# Designing a minibinder against an HxlR-type DNA-binding domain, one variant at a time

The target was an HTH hxlR-type domain-containing protein from Actinomycetes, possibly one domain of a longer chain. Domains of this family are winged helix-turn-helix folds found in bacterial transcription regulators. The binder was a 93-residue minibinder.

Target sequence: MTHRTVGGGPGLPAGDPRALVDAPSPDCPVEIALAALRGRWTTLVVRELLGGERGYGELRAALPKLSDKVLSERLAQLAGAGVVVRERRPGWPPTVRYALTPRGRELGPVLQALWDWGAAAD

Starting binder sequence: DDDDAEEELRDFLIESRAALARLLPPREVKTVEELIRMGTSSDPEMLEYVREGLRELRRRSPTLLANVSPEGRAEFERILDRFERLLERRMRQ

Predicted structure:
């Protein structure tokens, strides 16, 4: 069941999508985006993949202070959120590559906006 | 716990590194080390990928170890057996 109200909330135009959000919930579009990006290192992993497809070892090399545990957790989180796709090649040596999905590439402008907002706070 | 199993794989990597370097060409050592590191993942799909990589490594071991003594080949098999046991414990979590 979607959260809908007739008309807008206080201080919002009628039909404004923000009037549909009266509490935190997993279905809130902002909460969905925040959940996909939660955790330290997540945005840096996405930024690496905005530059193109990467192998596991290439991500490790690009983010050398990031542990294997945390990298794996962030990749699994991003894959579960539909941001990243894992492509495997059978055979030897084993090869696994990560790329942003079309939905994941849409995070580029989102991260830029976050950067711009943070930079203006100086 | 997940942190304990990850630490065991990390320790395994450290403990096996010298033997792997004696038994395998340098490029293959790096490949095996990366496979062990990926085994620290909590992602079941990654762990299954690592398991498939381990199977492929066993399949290729006669070729990779063609110039290694029977004792060295037995040592390599013990390393792979230990890796498999640690990986299976990770996968049951």

## The site and the starting design

The outcomes below, like the structures, are computed: they rest on predictions about the interface, not on measured affinities, and whether any of these designs really binds is unknown.

The site combined two kinds of surface. One was greasy: the target's Trp92, Pro93 and Pro94 in a loop, with Val96 on a neighbouring strand and Tyr56 on a helix. The other was charged: the target's Arg86 and Arg88 on a strand, and Lys69, Asp68 and Glu73 on helices.

The starting binder met the greasy part with Thr31, Leu35 and Met38 from helix 2 and with Tyr49, Glu56, Leu57 and Arg60 from helix 3. Its acids faced the basic residues: Asp3 and Glu6 paired with the target's Lys69, Asp43 with Arg86, and Glu45 with both Arg86 and Arg88. Each variant below changed the working design, meaning the best design up to that point.

## Tyr49 to Phe

This mutation, in the middle of the binder's helix 3, had a positive predicted effect, and Phe49 was carried forward. Tyr49 had lain against the target's Arg88, Pro94, Thr95 and Val96, with hydrogen bonds to the backbone of Thr95 and Val96. Phe49 kept all four neighbours but gave up the hydrogen bonds, and the binder's Glu45 lost its salt bridge with Arg88. Perhaps a wholly nonpolar ring suited Pro94 and Val96 better than one with a hydroxyl to satisfy.

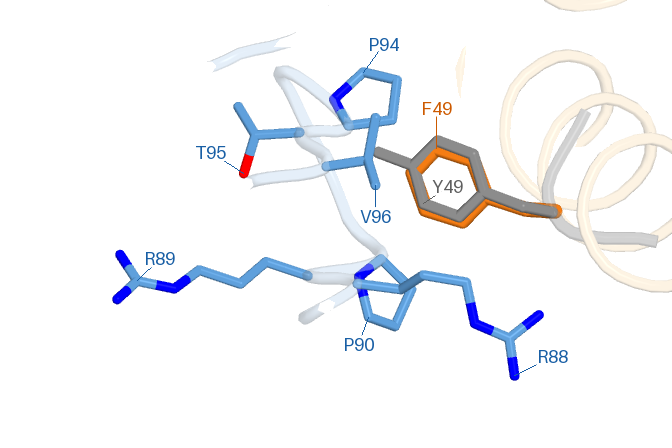
Close-up of Tyr49 to Phe, with the old side chain in gray, the new one in orange and the target's Arg88, Arg89, Pro90, Pro94, Thr95 and Val96 in blue. Here and below, any dashes link polar atoms that lie close in one sampled model; the text counts only contacts that most of the models share.

## Phe49 to Glu

Computed binding went down sharply when Phe49 became Glu, so Phe49 stayed. The new side chain formed a salt bridge with the target's Arg88 and still touched Val96, but contact with Pro94 and Thr95 was gone. Nearby, the binder's Thr31 exchanged Pro93 for Pro94, and Met46 reached Ser72. A likely reason is that a charged group made a poor replacement for an aromatic ring on a largely nonpolar patch, even with an arginine to pair with.

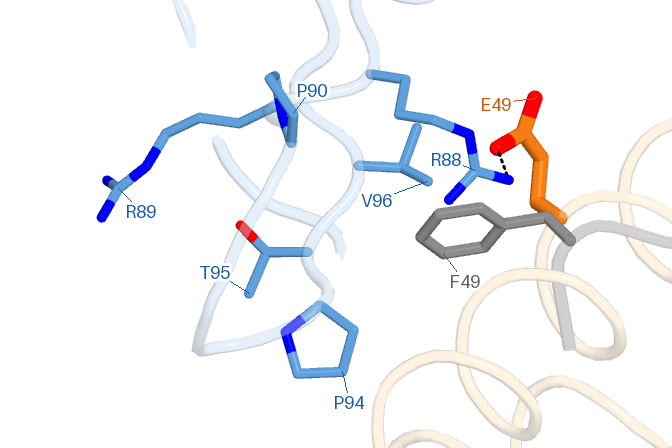
Close-up of Phe49 to Glu, with the target's Arg88, Arg89, Pro90, Pro94, Thr95 and Val96.

## Thr31 to Glu and Phe49 to Asp

With these two mutations together, the predicted effect was negative, though less severely so than with Glu49 alone; neither was kept. Thr31, on helix 2, had touched the target's Trp92 and Pro93, while Glu31 touched only Pro93. Asp49 formed salt bridges with Arg86 and Arg88 and kept contact with Val96, but not with Pro94 or Thr95. Both mutations put a charge where the neighbours included nonpolar residues, which may be why the extra salt bridges did not compensate. The pair does not show how much each contributed.

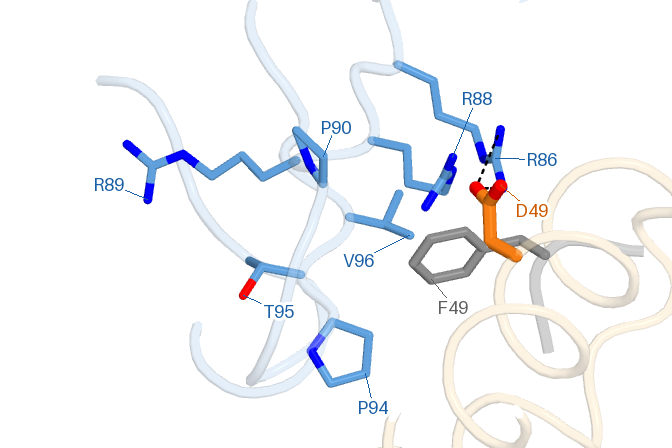
Close-up of Phe49 to Asp, with the target's Arg86, Arg88, Arg89, Pro90, Pro94, Thr95 and Val96.

## Met38 to Val and Glu56 to Lys

This pair sent computed binding down steeply, and the working design was unchanged. Met38, on helix 2, had rested on the target's Tyr56; Glu56, on helix 3, had rested on Gly91 and Trp92. The model could not place this variant reliably, so no new contacts can be read. Valine is smaller than methionine and may have covered Tyr56 less well, but the share belonging to each mutation remains unknown.

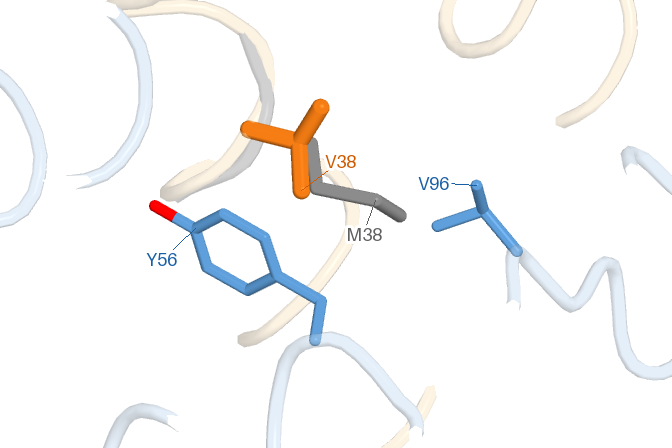
Close-up of Met38 to Val, with the variant laid onto the earlier design's pose and the target's Tyr56 and Val96 drawn.

## Glu34 to Asn and Glu56 to Asp

Again the predicted effect was strongly negative, and both glutamates stayed. Glu34, on helix 2, had made a hydrogen bond to the backbone of the target's Gly57, and Glu56 had lain against Gly91 and Trp92. The variant's position on the target was too uncertain to show what replaced these contacts. Both changes were modest in size, and the earlier contacts alone do not explain so large a drop.

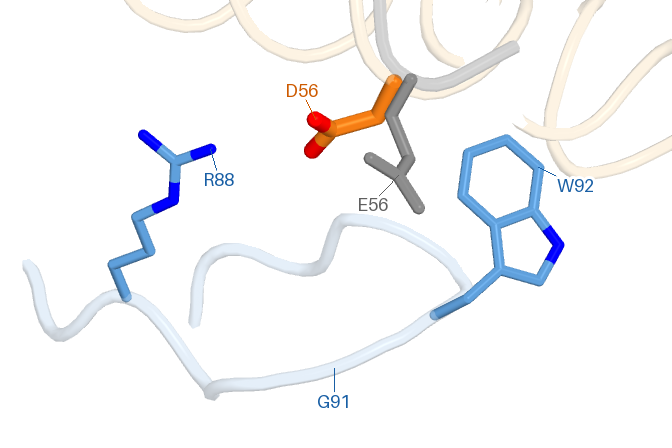
Close-up of Glu56 to Asp, with the target's Arg88, Gly91 and Trp92.

## Glu28 to Lys and Glu52 to Ser

Computed binding fell heavily for this pair, and neither mutation was adopted. Glu28, on helix 2, had been hydrogen-bonded to the target's Trp92, whereas Glu52, on helix 3, had only a marginal contact with Pro90. No trustworthy pose came out for the variant. Lys28 reversed the charge at the position with the clearer contact, which may have disrupted that hydrogen bond, but Ser52 cannot be excluded as a cause.

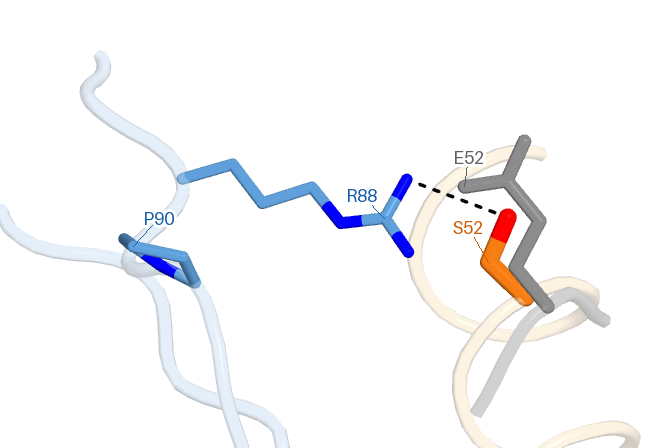
Close-up of Glu52 to Ser, with the target's Arg88 and Pro90.

## Glu52 to Pro and Glu56 to Phe

The predicted effect of this pair was negative by a wide margin, so the working design stood. Glu52 had sat at the edge of the target's Pro90, and Glu56 against Gly91 and Trp92. Once more the predicted placement was too unsure to interpret. Proline tends to break helices, so Pro52 may have disturbed helix 3; whether Phe56 also did harm cannot be separated from this.

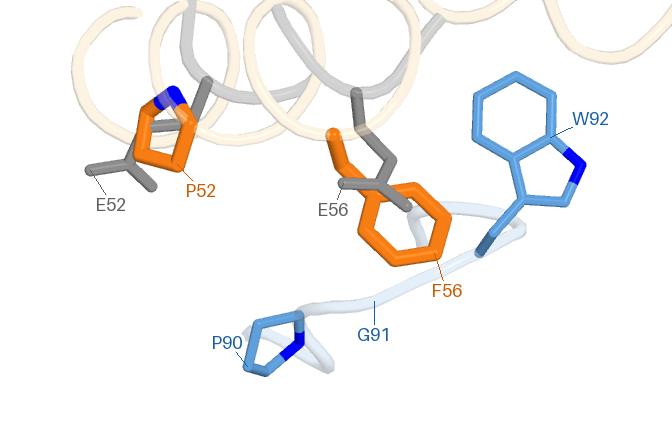
Close-up of Glu56 to Phe and Glu52 to Pro, with the target's Pro90, Gly91 and Trp92.

## Glu28 to Asp and Glu56 to Ala

Here computed binding went up, and both mutations entered the working design. Asp28 kept the hydrogen bond to the target's Trp92, and Ala56 still touched Gly91 and Trp92. Elsewhere, the binder's Leu35 was again in contact with Trp92 and Pro94, and Ser42 gained a hydrogen bond to Glu73, while Glu6 lost its contact with Lys69. A small nonpolar residue may have suited Gly91 and Trp92 better than a charged one, though the gain belongs to the pair.

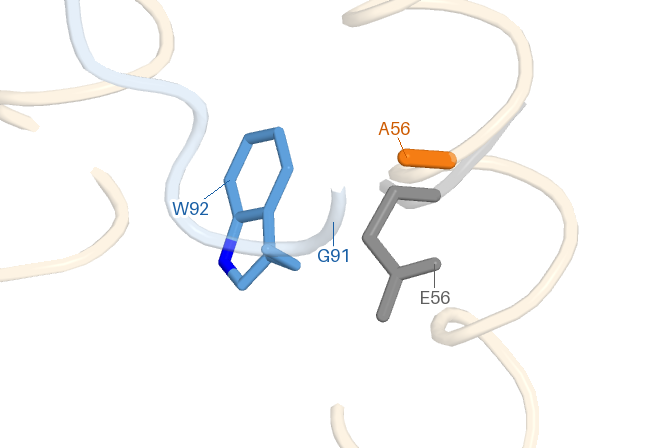
Close-up of Glu56 to Ala, with the target's Gly91 and Trp92.

## Leu35 to Pro

This single mutation on helix 2 had a strongly negative predicted effect, and Leu35 was retained. Pro35 still touched the target's Trp92 and Pro94, as the leucine had. The losses were around it: Asp28's hydrogen bond to Trp92, Thr31's contact with Trp92, and Ser42's hydrogen bond to Glu73. Phe49 picked up Arg89 and Pro90, and Met46 picked up Val96. Proline fits poorly inside a helix, so it probably disturbed helix 2 and the neighbours that helix carried.

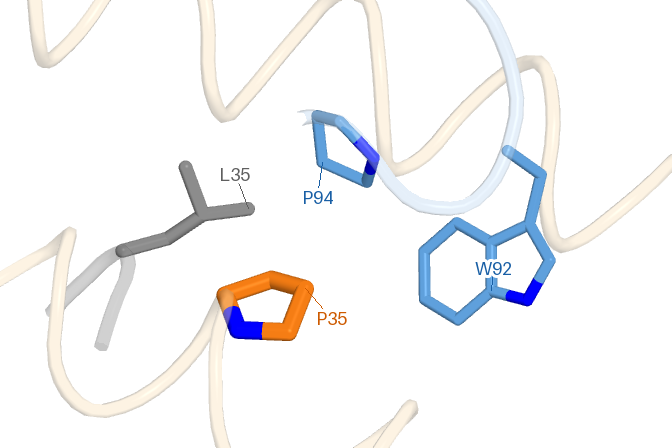
Close-up of Leu35 to Pro, with the target's Trp92 and Pro94.

## Glu33 to Gln and Ser42 to Asp

Computed binding stayed about level with these mutations, and neither was carried forward. Residue 33, on helix 2, had no steady contact with the target before or after. In the loop that follows, Ser42 had been hydrogen-bonded to the target's Glu73; Asp42 instead formed a salt bridge with Lys69. One polar contact had replaced another, which may be why the total hardly moved.

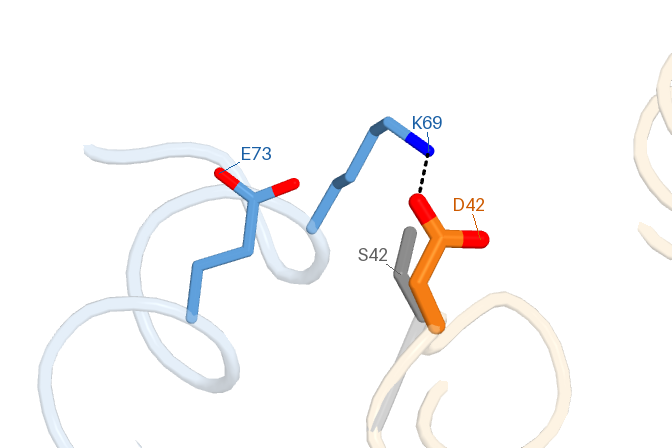
Close-up of Ser42 to Asp, with the target's Lys69 and Glu73.

## Arg37 to Trp and Glu52 to Asp

Together these mutations drove computed binding far down, and both were dropped. The binder's Arg37, on helix 2, had been close to the target's Arg60, a like charge; Trp37 lay against that Arg60 and Asp68. In the working design Glu52 had a salt bridge with the target's Arg88, and Asp52 had no steady contact. The binder's Leu35 also lost Trp92 and Pro94, and Ser41 lost its hydrogen bond to Ser72. The bulk of tryptophan may have displaced helix 2, but the pair leaves the blame undivided.

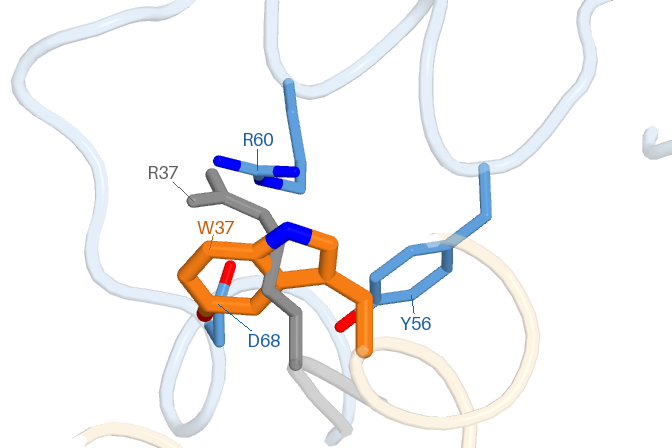
Close-up of Arg37 to Trp, with the target's Tyr56, Arg60 and Asp68.

## Leu35 to Ile

For this lone mutation the predicted effect was strongly negative, and Leu35 stayed. Ile35 touched the same target residues, Trp92 and Pro94. Around it, Asp28 lost its hydrogen bond to Trp92 and Val32 lost contact with the same residue, while Asp3 gained a salt bridge with Lys69. Isoleucine is as greasy as leucine but differently branched, so shape may have mattered more than polarity. Even so, the contacts only partly account for so large a fall.

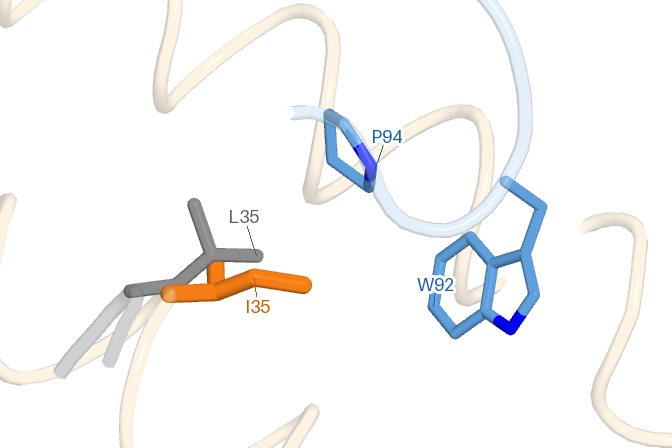
Close-up of Leu35 to Ile, with the target's Trp92 and Pro94.

## Leu9 to Ile and Glu48 to Asp

The predicted effect of this pair was positive, and both mutations joined the working design. Residue 9, on helix 1, had no steady contact with the target in either form. On helix 3, Glu48 had come only marginally near the target's Arg88, whereas Asp48 formed a salt bridge with it. Glu52 gave up its own salt bridge with Arg88, and Glu6 regained contact with Lys69. The shorter acid may have been better placed for Arg88, but the contribution of Ile9 was not tested separately.

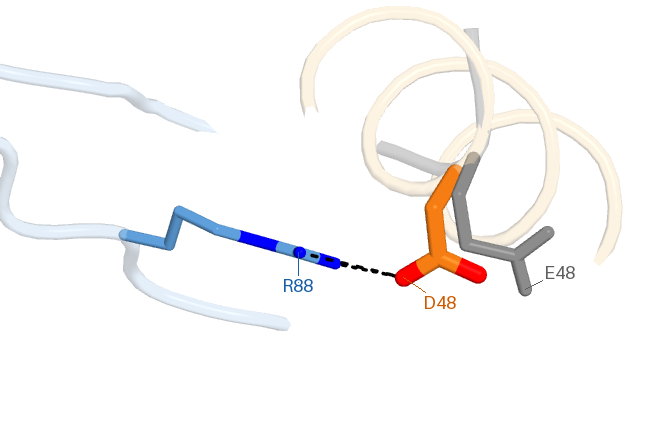
Close-up of Glu48 to Asp, with the target's Arg88.

## Arg60 to His

Changing the binder's Arg60, on helix 3, left computed binding essentially where it was, and the arginine was kept. Both side chains lay against the target's Trp92. Histidine's aromatic ring could plausibly stand in for arginine there, which would fit the neutral result.

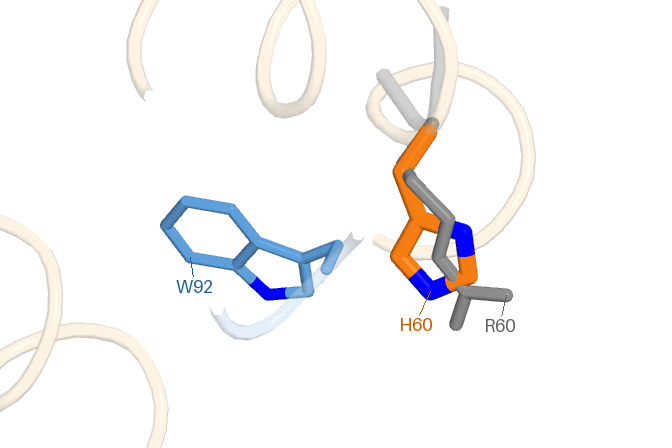
Close-up of Arg60 to His, with the target's Trp92.

## Asp3 to Glu and Ser42 to Asn

No meaningful change in computed binding followed from this pair, and the working design stayed as it was. Residue 3, on helix 1, had no steady contact with the target before or after. Asn42 preserved the hydrogen bond to the target's Glu73, as another polar, uncharged side chain might. Ala56 lost its contact with Trp92, without a clear predicted penalty.

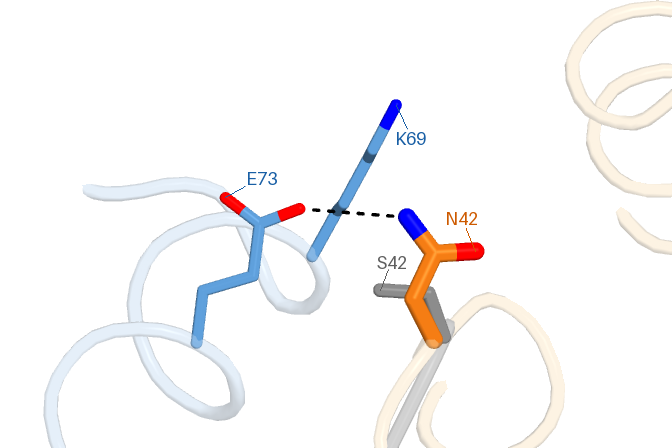
Close-up of Ser42 to Asn, with the target's Lys69 and Glu73.

## Asp4 to Glu and Gly39 to Ala

The predicted effect was close to nil, and neither mutation was adopted. Residue 4, on helix 1, and residue 39, on helix 2, lacked steady target contacts in both forms, which fits the flat result. The binder's Glu34 did lose its hydrogen bond to the backbone of the target's Gly57, yet the overall prediction barely shifted.

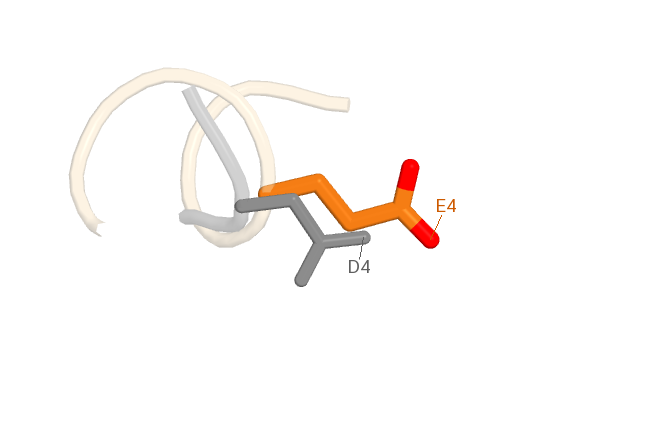
Close-up of Asp4 to Glu, with no target residue close enough to be drawn.

## The final design

The best design carried five mutations: Tyr49 to Phe, Glu28 to Asp, Glu56 to Ala, Leu9 to Ile and Glu48 to Asp. Its computed binding was far better than the starting design's, and its interface was predicted with confidence.

Final binder sequence: DDDDAEEEIRDFLIESRAALARLLPPRDVKTVEELIRMGTSSDPEMLDFVREGLRALRRRSPTLLANVSPEGRAEFERILDRFERLLERRMRQ

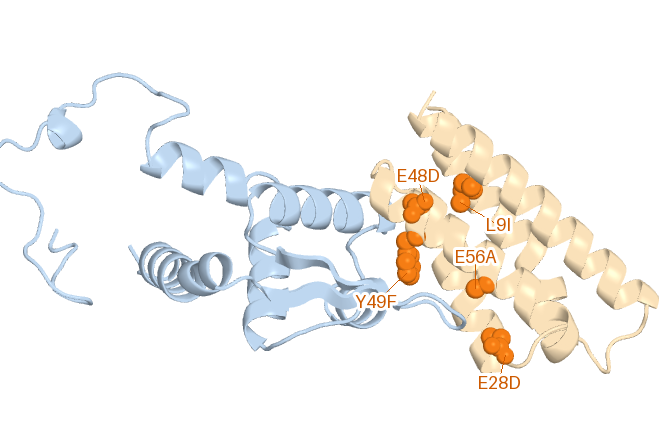
The whole final complex, with the target in pale blue, the binder in pale orange and the side chains that differ from the start as orange spheres.

## What this target wants from a binder

The predictions favored a nonpolar core over the target's Trp92, Pro94 and Val96. Position 49 carried much of it and favored an aromatic, nonpolar side chain: Phe was predicted better than Tyr, Glu alone was far worse, and Asp was worse alongside a second mutation. Position 35 favored Leu specifically, since Ile and Pro, each tested alone, were both far worse despite touching the same target residues.

Position 56, beside Gly91 and Trp92, appeared to favor small, nonpolar Ala, while Lys, Asp and Phe all appeared in poor variants. Every one of those tests involved a second mutation, so this preference is provisional.

Around the core, the predictions favored acids facing basic residues. Asp48 paired with Arg88 in a variant that improved, and Asp43 and Glu45 paired with Arg86 in the final design, though those two were never mutated. Position 28 seemed to favor an acid able to hydrogen-bond with Trp92; Asp came in an improved pair and Lys in a poor one. An acid was no substitute for the aromatic ring at 49, even where it gained a salt bridge.

Some positions were forgiving. Ser, Asp and Asn at 42 gave similar predictions, as did Arg and His at 60, and the changes tried at 3, 4, 33 and 39 were also about neutral.

The predictions advise against proline within helix 2 at position 35, and caution against it at 52 in helix 3. Changes at 34, 37, 38 and 52 appeared only in pairs that fared much worse, so keeping Glu34, Arg37, Met38 and Glu52 is the cautious choice until each is tested alone.